Researcher: The site on this MYB DNA-binding domain-containing protein is mostly helical, with leucines and a phenylalanine set among charged side chains. A nanobody has to cover that mixed surface without leaving polar groups stripped of water and short of partners.

The target is: MPDPAPRPRGPKLKFTPEEDSLLVELKENKNLTWKQIADFFPGRTSGTLQVRYCTKLKAKATVWTDEAVQRLRNAIQDYENDRWRVIATKVGSGFSPAACREKAAEL

The starting nanobody is: QLQLVESGGGLVQAGGSMRLSCAASGFTNITYMGWHRQAPGKQRELVAKIAYGVTKYDDSVKGRFTISRDNTKNTVYLQMNSLKVEDTAVYYCAAIAVWGERMTLYWGQGTQVTVSS

Structure prediction before any mutation:
Amino acid sequence: MPDPAPRPRGPKLKFTPEEDSLLVELKENKNLTWKQIADFFPGRTSGTLQVRYCTKLKAKATVWTDEAVQRLRNAIQDYENDRWRVIATKVGSGFSPAACREKAAEL
Amino acid sequence: QLQLVESGGGLVQAGGSMRLSCAASGFTNITYMGWHRQAPGKQRELVAKIAYGVTKYDDSVKGRFTISRDNTKNTVYLQMNSLKVEDTAVYYCAAIAVWGERMTLYWGQGTQVTVSS
């Protein structure tokens, strides 16, 4: 199978969503040092990656009060209750939420 | 279903040679394959990589180690020549695969390389 096309190495490029996702994963889920993380980002330095993470990607300290937890639960439930209606809209007219859910289970 | 399977490690005398292999199965869109090593008491460090078609080596192994890829087998190799006792480490295969908007790092289980004097 052919490899994906190389990413251009011209002037410093904006971070892509894929790069941001990898940066967060390596820092938060793999617990790598900035030196180690830089090994996975051709054309980026450890300093640049640290600045990107700390200024744009690191979530602020989260305070989970009982009220905030309840809001999260309600939001999750609201999303799940509406999930298949949203999917059906994306599929197009003639496809009900129930039909989409049923067909998706067969995939 | 995604697997990195390493082979080729073992015991070798200083000055000797060894070849490591890492076969990647289930991957469809790999942007990075490489070898990292972790010596006792040290952090895991890059040895050699192929990313976006470009190879790079840690300075400590330049001229002695060669990374290569077999396009037909989705396998990366590390040829290690002129081995030194300080090359003793667990060697890990690493791959980054792209899944839609996600990129995920996968590690092999590691293979021990021991260089005796």

How do they meet?

Modeller: All the structures and outcomes here are computed predictions, untested by experiment. Numbering runs sequentially along each chain, with no antibody scheme.

The binder's Y32, H36, I96, L105 and W107 gather around target F40. In CDR3, I96 also meets target L22, M103 lies against target E18 and L22, and T104 against target E25. Binder L105 also contacts target L26 and K30, with a backbone hydrogen bond to K30. Elsewhere, binder R44 makes a backbone hydrogen bond to target Q36, binder L46 rests on target D39, and binder K49 hydrogen-bonds to that aspartate's backbone.

Each trial edits the reference, meaning the best binder so far, and is compared with it.

Researcher: What does Y52G do in CDR2?

Modeller: Predicted affinity stays about the same. Neither tyrosine nor glycine holds a steady contact with the target, so removing the ring appears to cost the interface little. The starting design remains the reference.

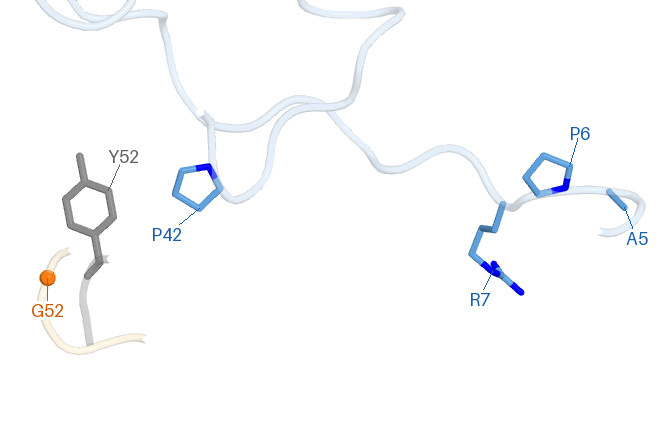
Y52G with target A5, P6, R7 and P42, showing the old side chain in gray, the new one in orange and target residues in blue. These views use one predicted model apiece and draw its polar contacts as dashes; the discussion ignores those that don't recur across predictions.

Researcher: And L105N, in CDR3?

Modeller: Computed binding goes down, so leucine stays. It sits against target L26, K30 and F40, whereas the asparagine variant cannot be placed with confidence. Asparagine is close to leucine in size, which suggests that a polar amide is a poor match for this patch of hydrocarbon.

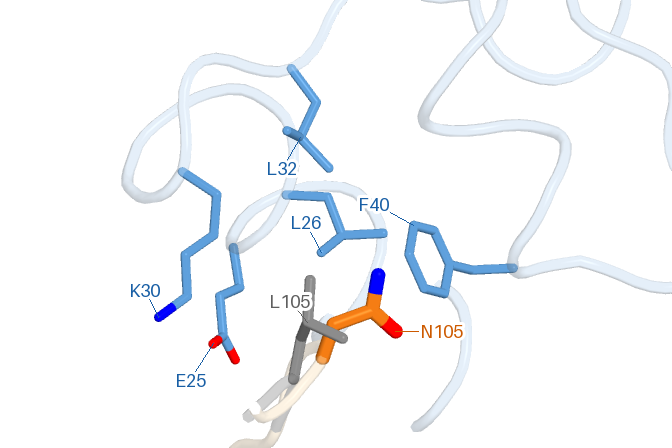
L105N overlaid on the reference pose, with target E25, L26, K30, L32 and F40.

Researcher: How does L105E fare?

Modeller: It is predicted to destabilize the complex and is dropped. No reliable binding arrangement emerges. Glutamate could in principle pair with target K30, but burying a charge where leucine meets target L26 and F40 probably costs more than such a pair returns.

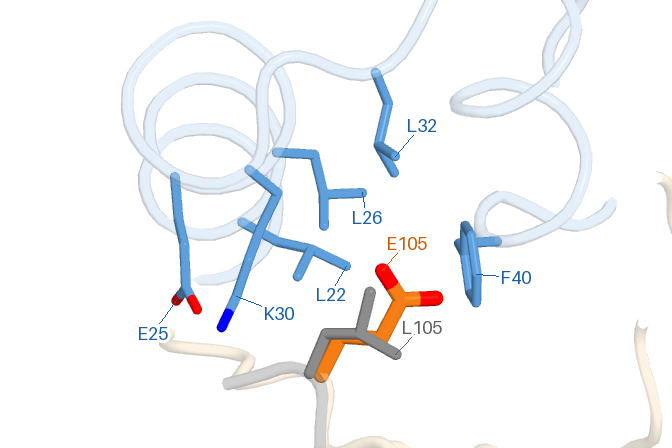
L105E overlaid on the reference pose, with target L22, E25, L26, K30, L32 and F40.

Researcher: What about A94M, at the base of CDR3?

Modeller: Predicted affinity decreases, and alanine is retained. Its methyl group only grazes target F40, and with methionine the binder's placement becomes uncertain. There may be no room for a longer side chain among the binder residues already surrounding that ring.

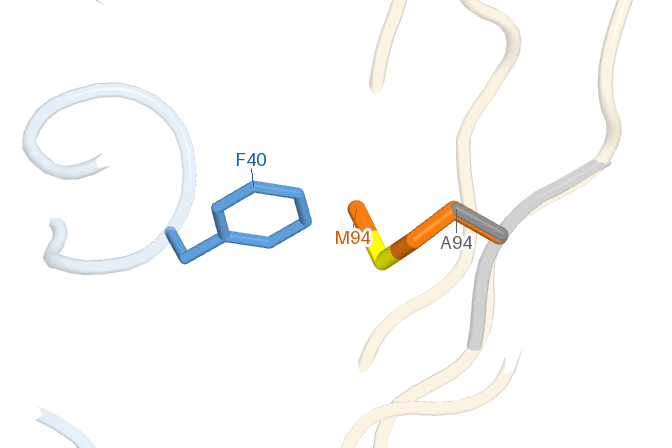
A94M overlaid on the reference pose, with target F40.

Researcher: What happens with L105V?

Modeller: The edit is predicted to be damaging and is not kept. Leucine's contacts with target L26, K30 and F40 give way to an uncertain complex. Valine is nonpolar too, but it is shorter and branches next to the backbone, so reach and shape seem to matter here alongside hydrophobicity.

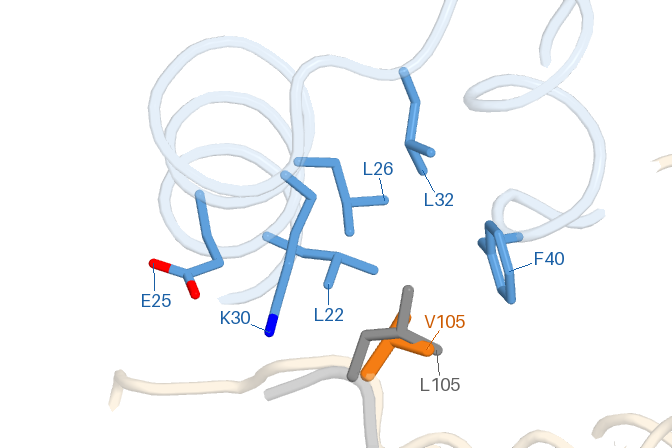
L105V with target L22, E25, L26, K30, L32 and F40.

Researcher: And I30K, in the binder's CDR1?

Modeller: It is predicted to be tolerated, with no clear gain, so the reference stands. Neither residue engages the target steadily. The added charge can presumably remain in water, which would explain why so sharp a chemical change matters so little.

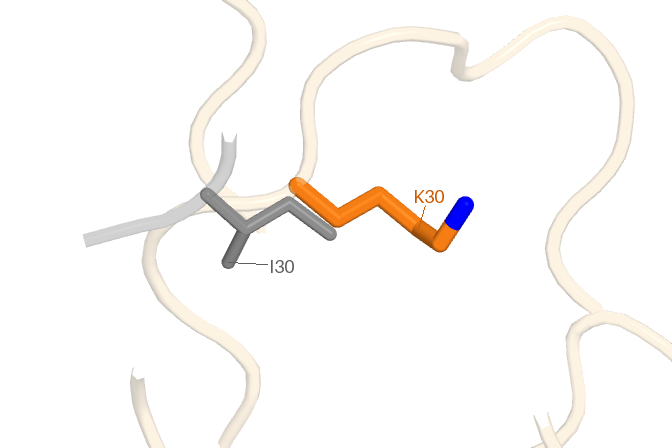
I30K, with no target residue near enough to draw.

Researcher: How does M103R in CDR3 compare?

Modeller: Computed binding goes down, and methionine stays. It lies across target E18 and L22, while the arginine variant has no dependable pose. A nearby glutamate can make arginine look attractive, but the position seems to depend on nonpolar packing against the leucine and perhaps the glutamate's carbon stem.

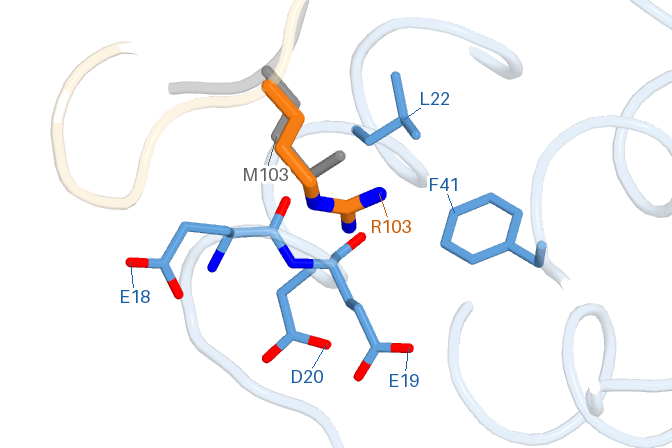
M103R overlaid on the reference pose, with target E18, E19, D20, L22 and F41.

Researcher: What comes of Y32R, in CDR1?

Modeller: Predicted affinity decreases, so the edit is set aside. Tyrosine rests against target F40, and with arginine the docking is unresolved. Arginine can stack on aromatic rings, but its flexible, charged side chain is apparently no substitute for tyrosine here.

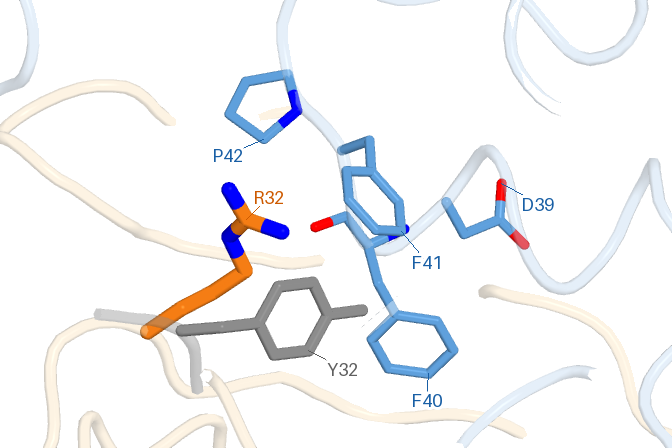
Y32R overlaid on the reference pose, with target D39, F40, F41 and P42.

Researcher: And R102H, in CDR3?

Modeller: Computed binding is essentially unchanged, and the reference keeps arginine. Both side chains merely brush target S21. Although it neighbours binder M103, this position appears to contribute little.

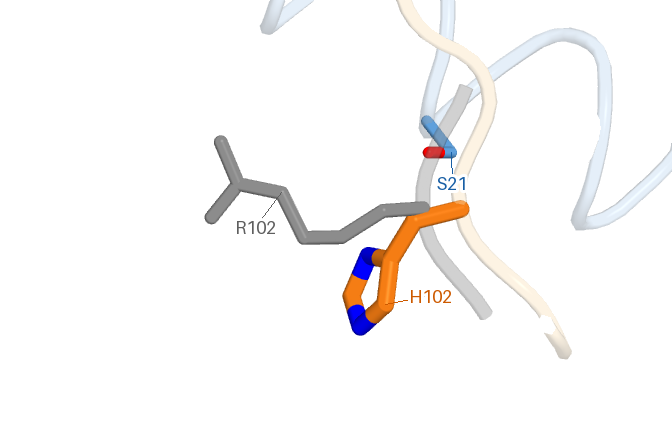
R102H with target S21, the reference overlaid on the new pose.

Researcher: What does Y32I give?

Modeller: It is predicted to destabilize the complex, so tyrosine remains. The isoleucine variant offers no trustworthy arrangement in place of the contact with target F40. Being nonpolar seems insufficient, perhaps because a branched chain lacks the broad face of a ring.

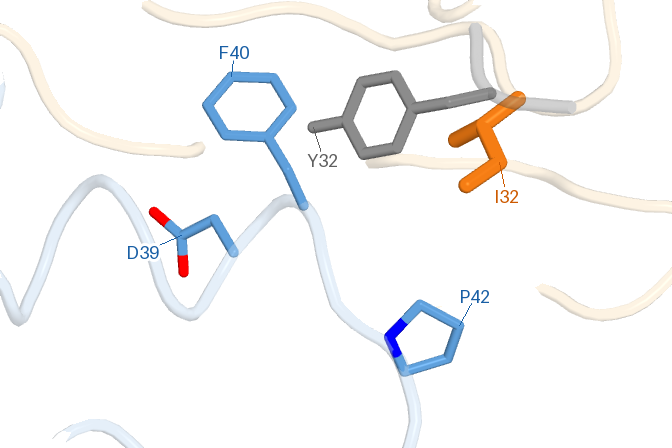
Y32I overlaid on the reference pose, with target D39, F40 and P42.

Researcher: How about L105R?

Modeller: Predicted affinity decreases, and the edit is discarded. The variant's position on the target is uncertain. Arginine would bring extra length and charge to where leucine fits against target L26 and F40, close to the positive target K30. Together with asparagine, glutamate and valine, it points to a need for leucine's shape and nonpolar character.

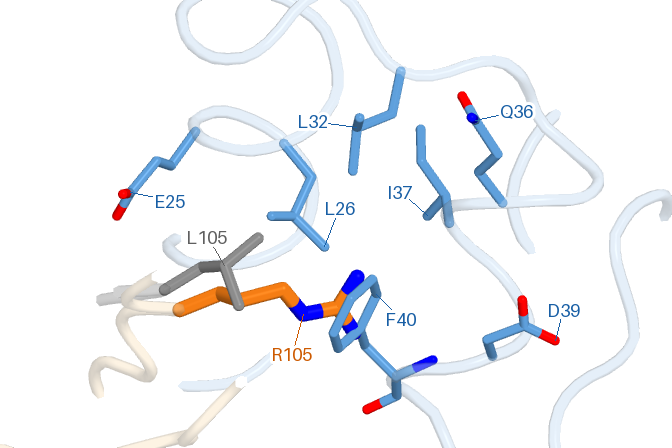
L105R overlaid on the reference pose, with target E25, L26, L32, Q36, I37, D39 and F40.

Researcher: And Y32G?

Modeller: That edit is predicted to be damaging and is left out. Glycine removes the side chain that meets target F40, and no well-defined complex results. Since arginine and isoleucine also fall short, loss of the tyrosine ring is the simplest shared explanation.

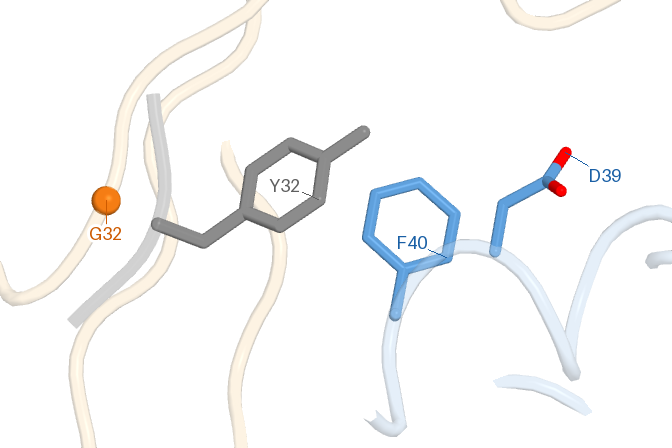
Y32G overlaid on the reference pose, with target D39 and F40.

Researcher: What does E101I do in CDR3?

Modeller: Predicted affinity increases, and this variant becomes the reference. Glutamate only skims target P17, E18 and S21, and isoleucine only skims E18 and S21, so new packing does not explain the gain. One plausible reason is the removal of a negative charge near target E18.

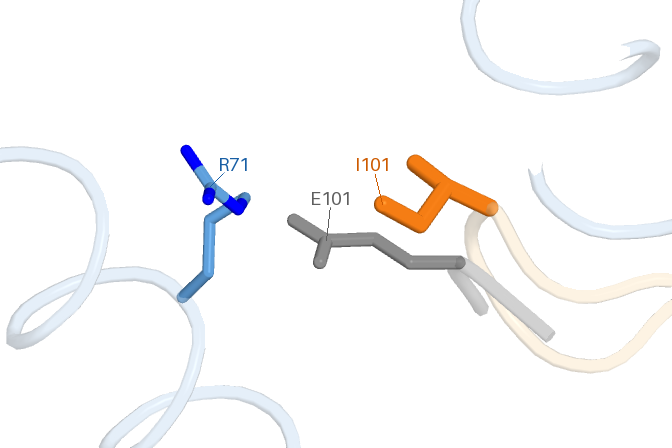
E101I with target R71, the previous reference overlaid on the new pose.

Researcher: On that background, what about Y52R?

Modeller: Computed binding holds about level, so the edit is not carried forward. Arginine, like tyrosine and glycine, finds no lasting target contact. The position looks indifferent to both size and charge among the residues tried.

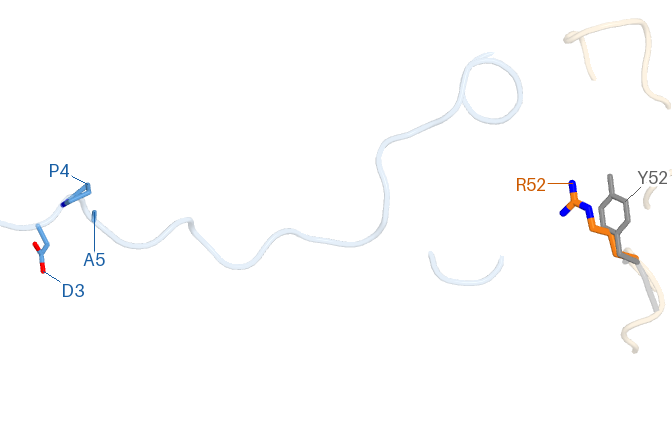
Y52R with target D3, P4 and A5.

Researcher: And A51Q, next to it in CDR2?

Modeller: Computed binding goes up by a large margin, making A51Q/E101I the reference. Alanine has no steady target contact, whereas glutamine hydrogen-bonds to the backbone of target F40 and lies against target P42. Its length apparently carries an amide to a main-chain partner that alanine can neither reach nor bond with.

Contacts also appear in the binder's CDR3. I101 settles against target P17, M103 gains a backbone hydrogen bond to target S21, and T104 recovers the contact with target E25 seen in the starting design. An extra anchor in CDR2 may therefore help seat the whole binder.

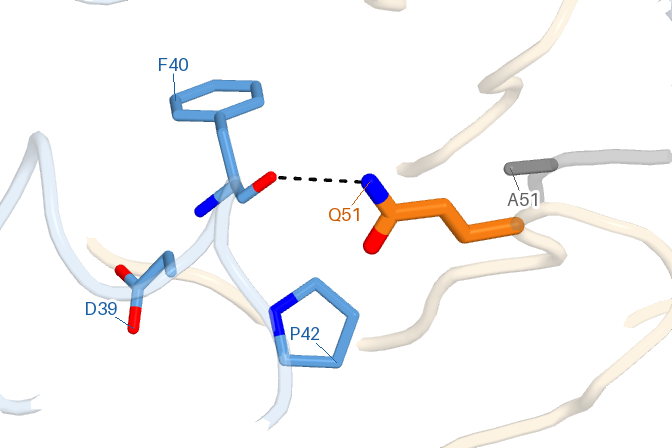
A51Q with target D39, F40 and P42.

Researcher: How does T55I, also in CDR2, fare?

Modeller: It is predicted to be tolerated but no better, and threonine stays. Neither side chain makes a persistent target contact, so the added hydrocarbon probably has nothing on the target to cover.

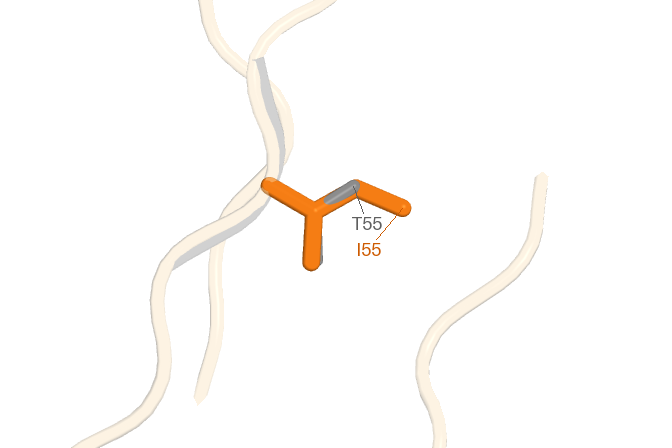
T55I, the reference overlaid on the new pose, with no target residue near enough to draw.

Researcher: What happens with W99S, in CDR3?

Modeller: The edit is predicted to be advantageous and joins the reference. Neither tryptophan nor serine contacts the target steadily, so the contacts do not explain this result. An effect on the loop's conformation is possible, but that is conjecture.

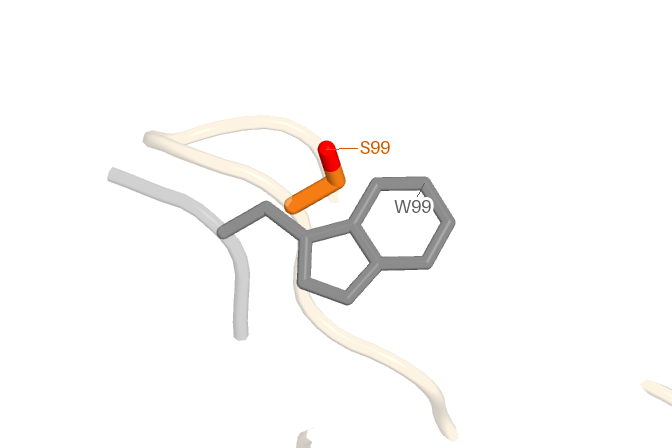
W99S, with no target residue near enough to draw.

Researcher: Which design ranks highest overall?

Modeller: The one carrying A51Q/W99S/E101I. Its predicted affinity is far above that of the starting design, and its interface is modelled with confidence. In this complex, binder I101 rests on target P17 and E18, binder L105 makes backbone hydrogen bonds to both target E25 and K30, and binder W107 lies against target K30 instead of F40.

Its sequence is: QLQLVESGGGLVQAGGSMRLSCAASGFTNITYMGWHRQAPGKQRELVAKIQYGVTKYDDSVKGRFTISRDNTKNTVYLQMNSLKVEDTAVYYCAAIAVSGIRMTLYWGQGTQVTVSS

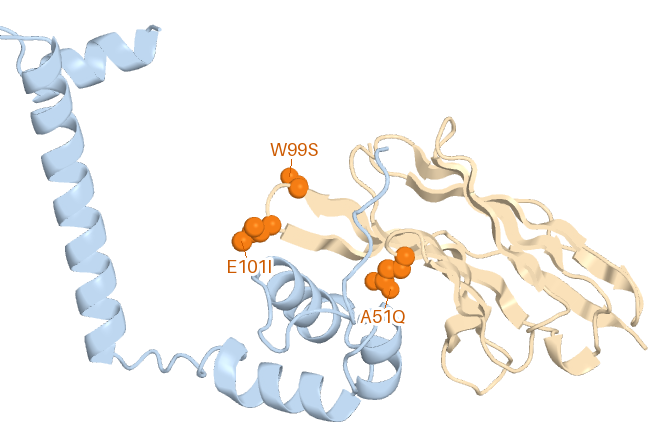
The whole final complex, with the target in pale blue, the binder in pale orange and side chains that differ from the start as orange spheres.

Researcher: What does this target want from a binder?

Modeller: The predictions favor closely fitted nonpolar contact over target F40, L22 and L26. On the binder, that means a tyrosine ring at 32, leucine at 105 and an uncharged chain such as methionine at 103, with a small residue at 94. Binder H36 and I96 share in that packing, and R44, L46 and K49 hold target Q36 and D39, though no trial tests alternatives to them.

Around that core, the predictions favor glutamine at binder position 51 to reach the target backbone, isoleucine over glutamate at 101 and, for unclear reasons, serine over tryptophan at 99. Binder positions 30, 52, 55 and 102 accept the edits tried with little change in computed binding.

The choices to avoid, by these predictions, are charged side chains at binder positions 32, 103 and 105, a polar or shorter replacement at 105, loss of the ring at 32 and added bulk at 94. Even beside an opposite charge on the target, the charged replacements tried are predicted to bind less well than the nonpolar side chains that already fit.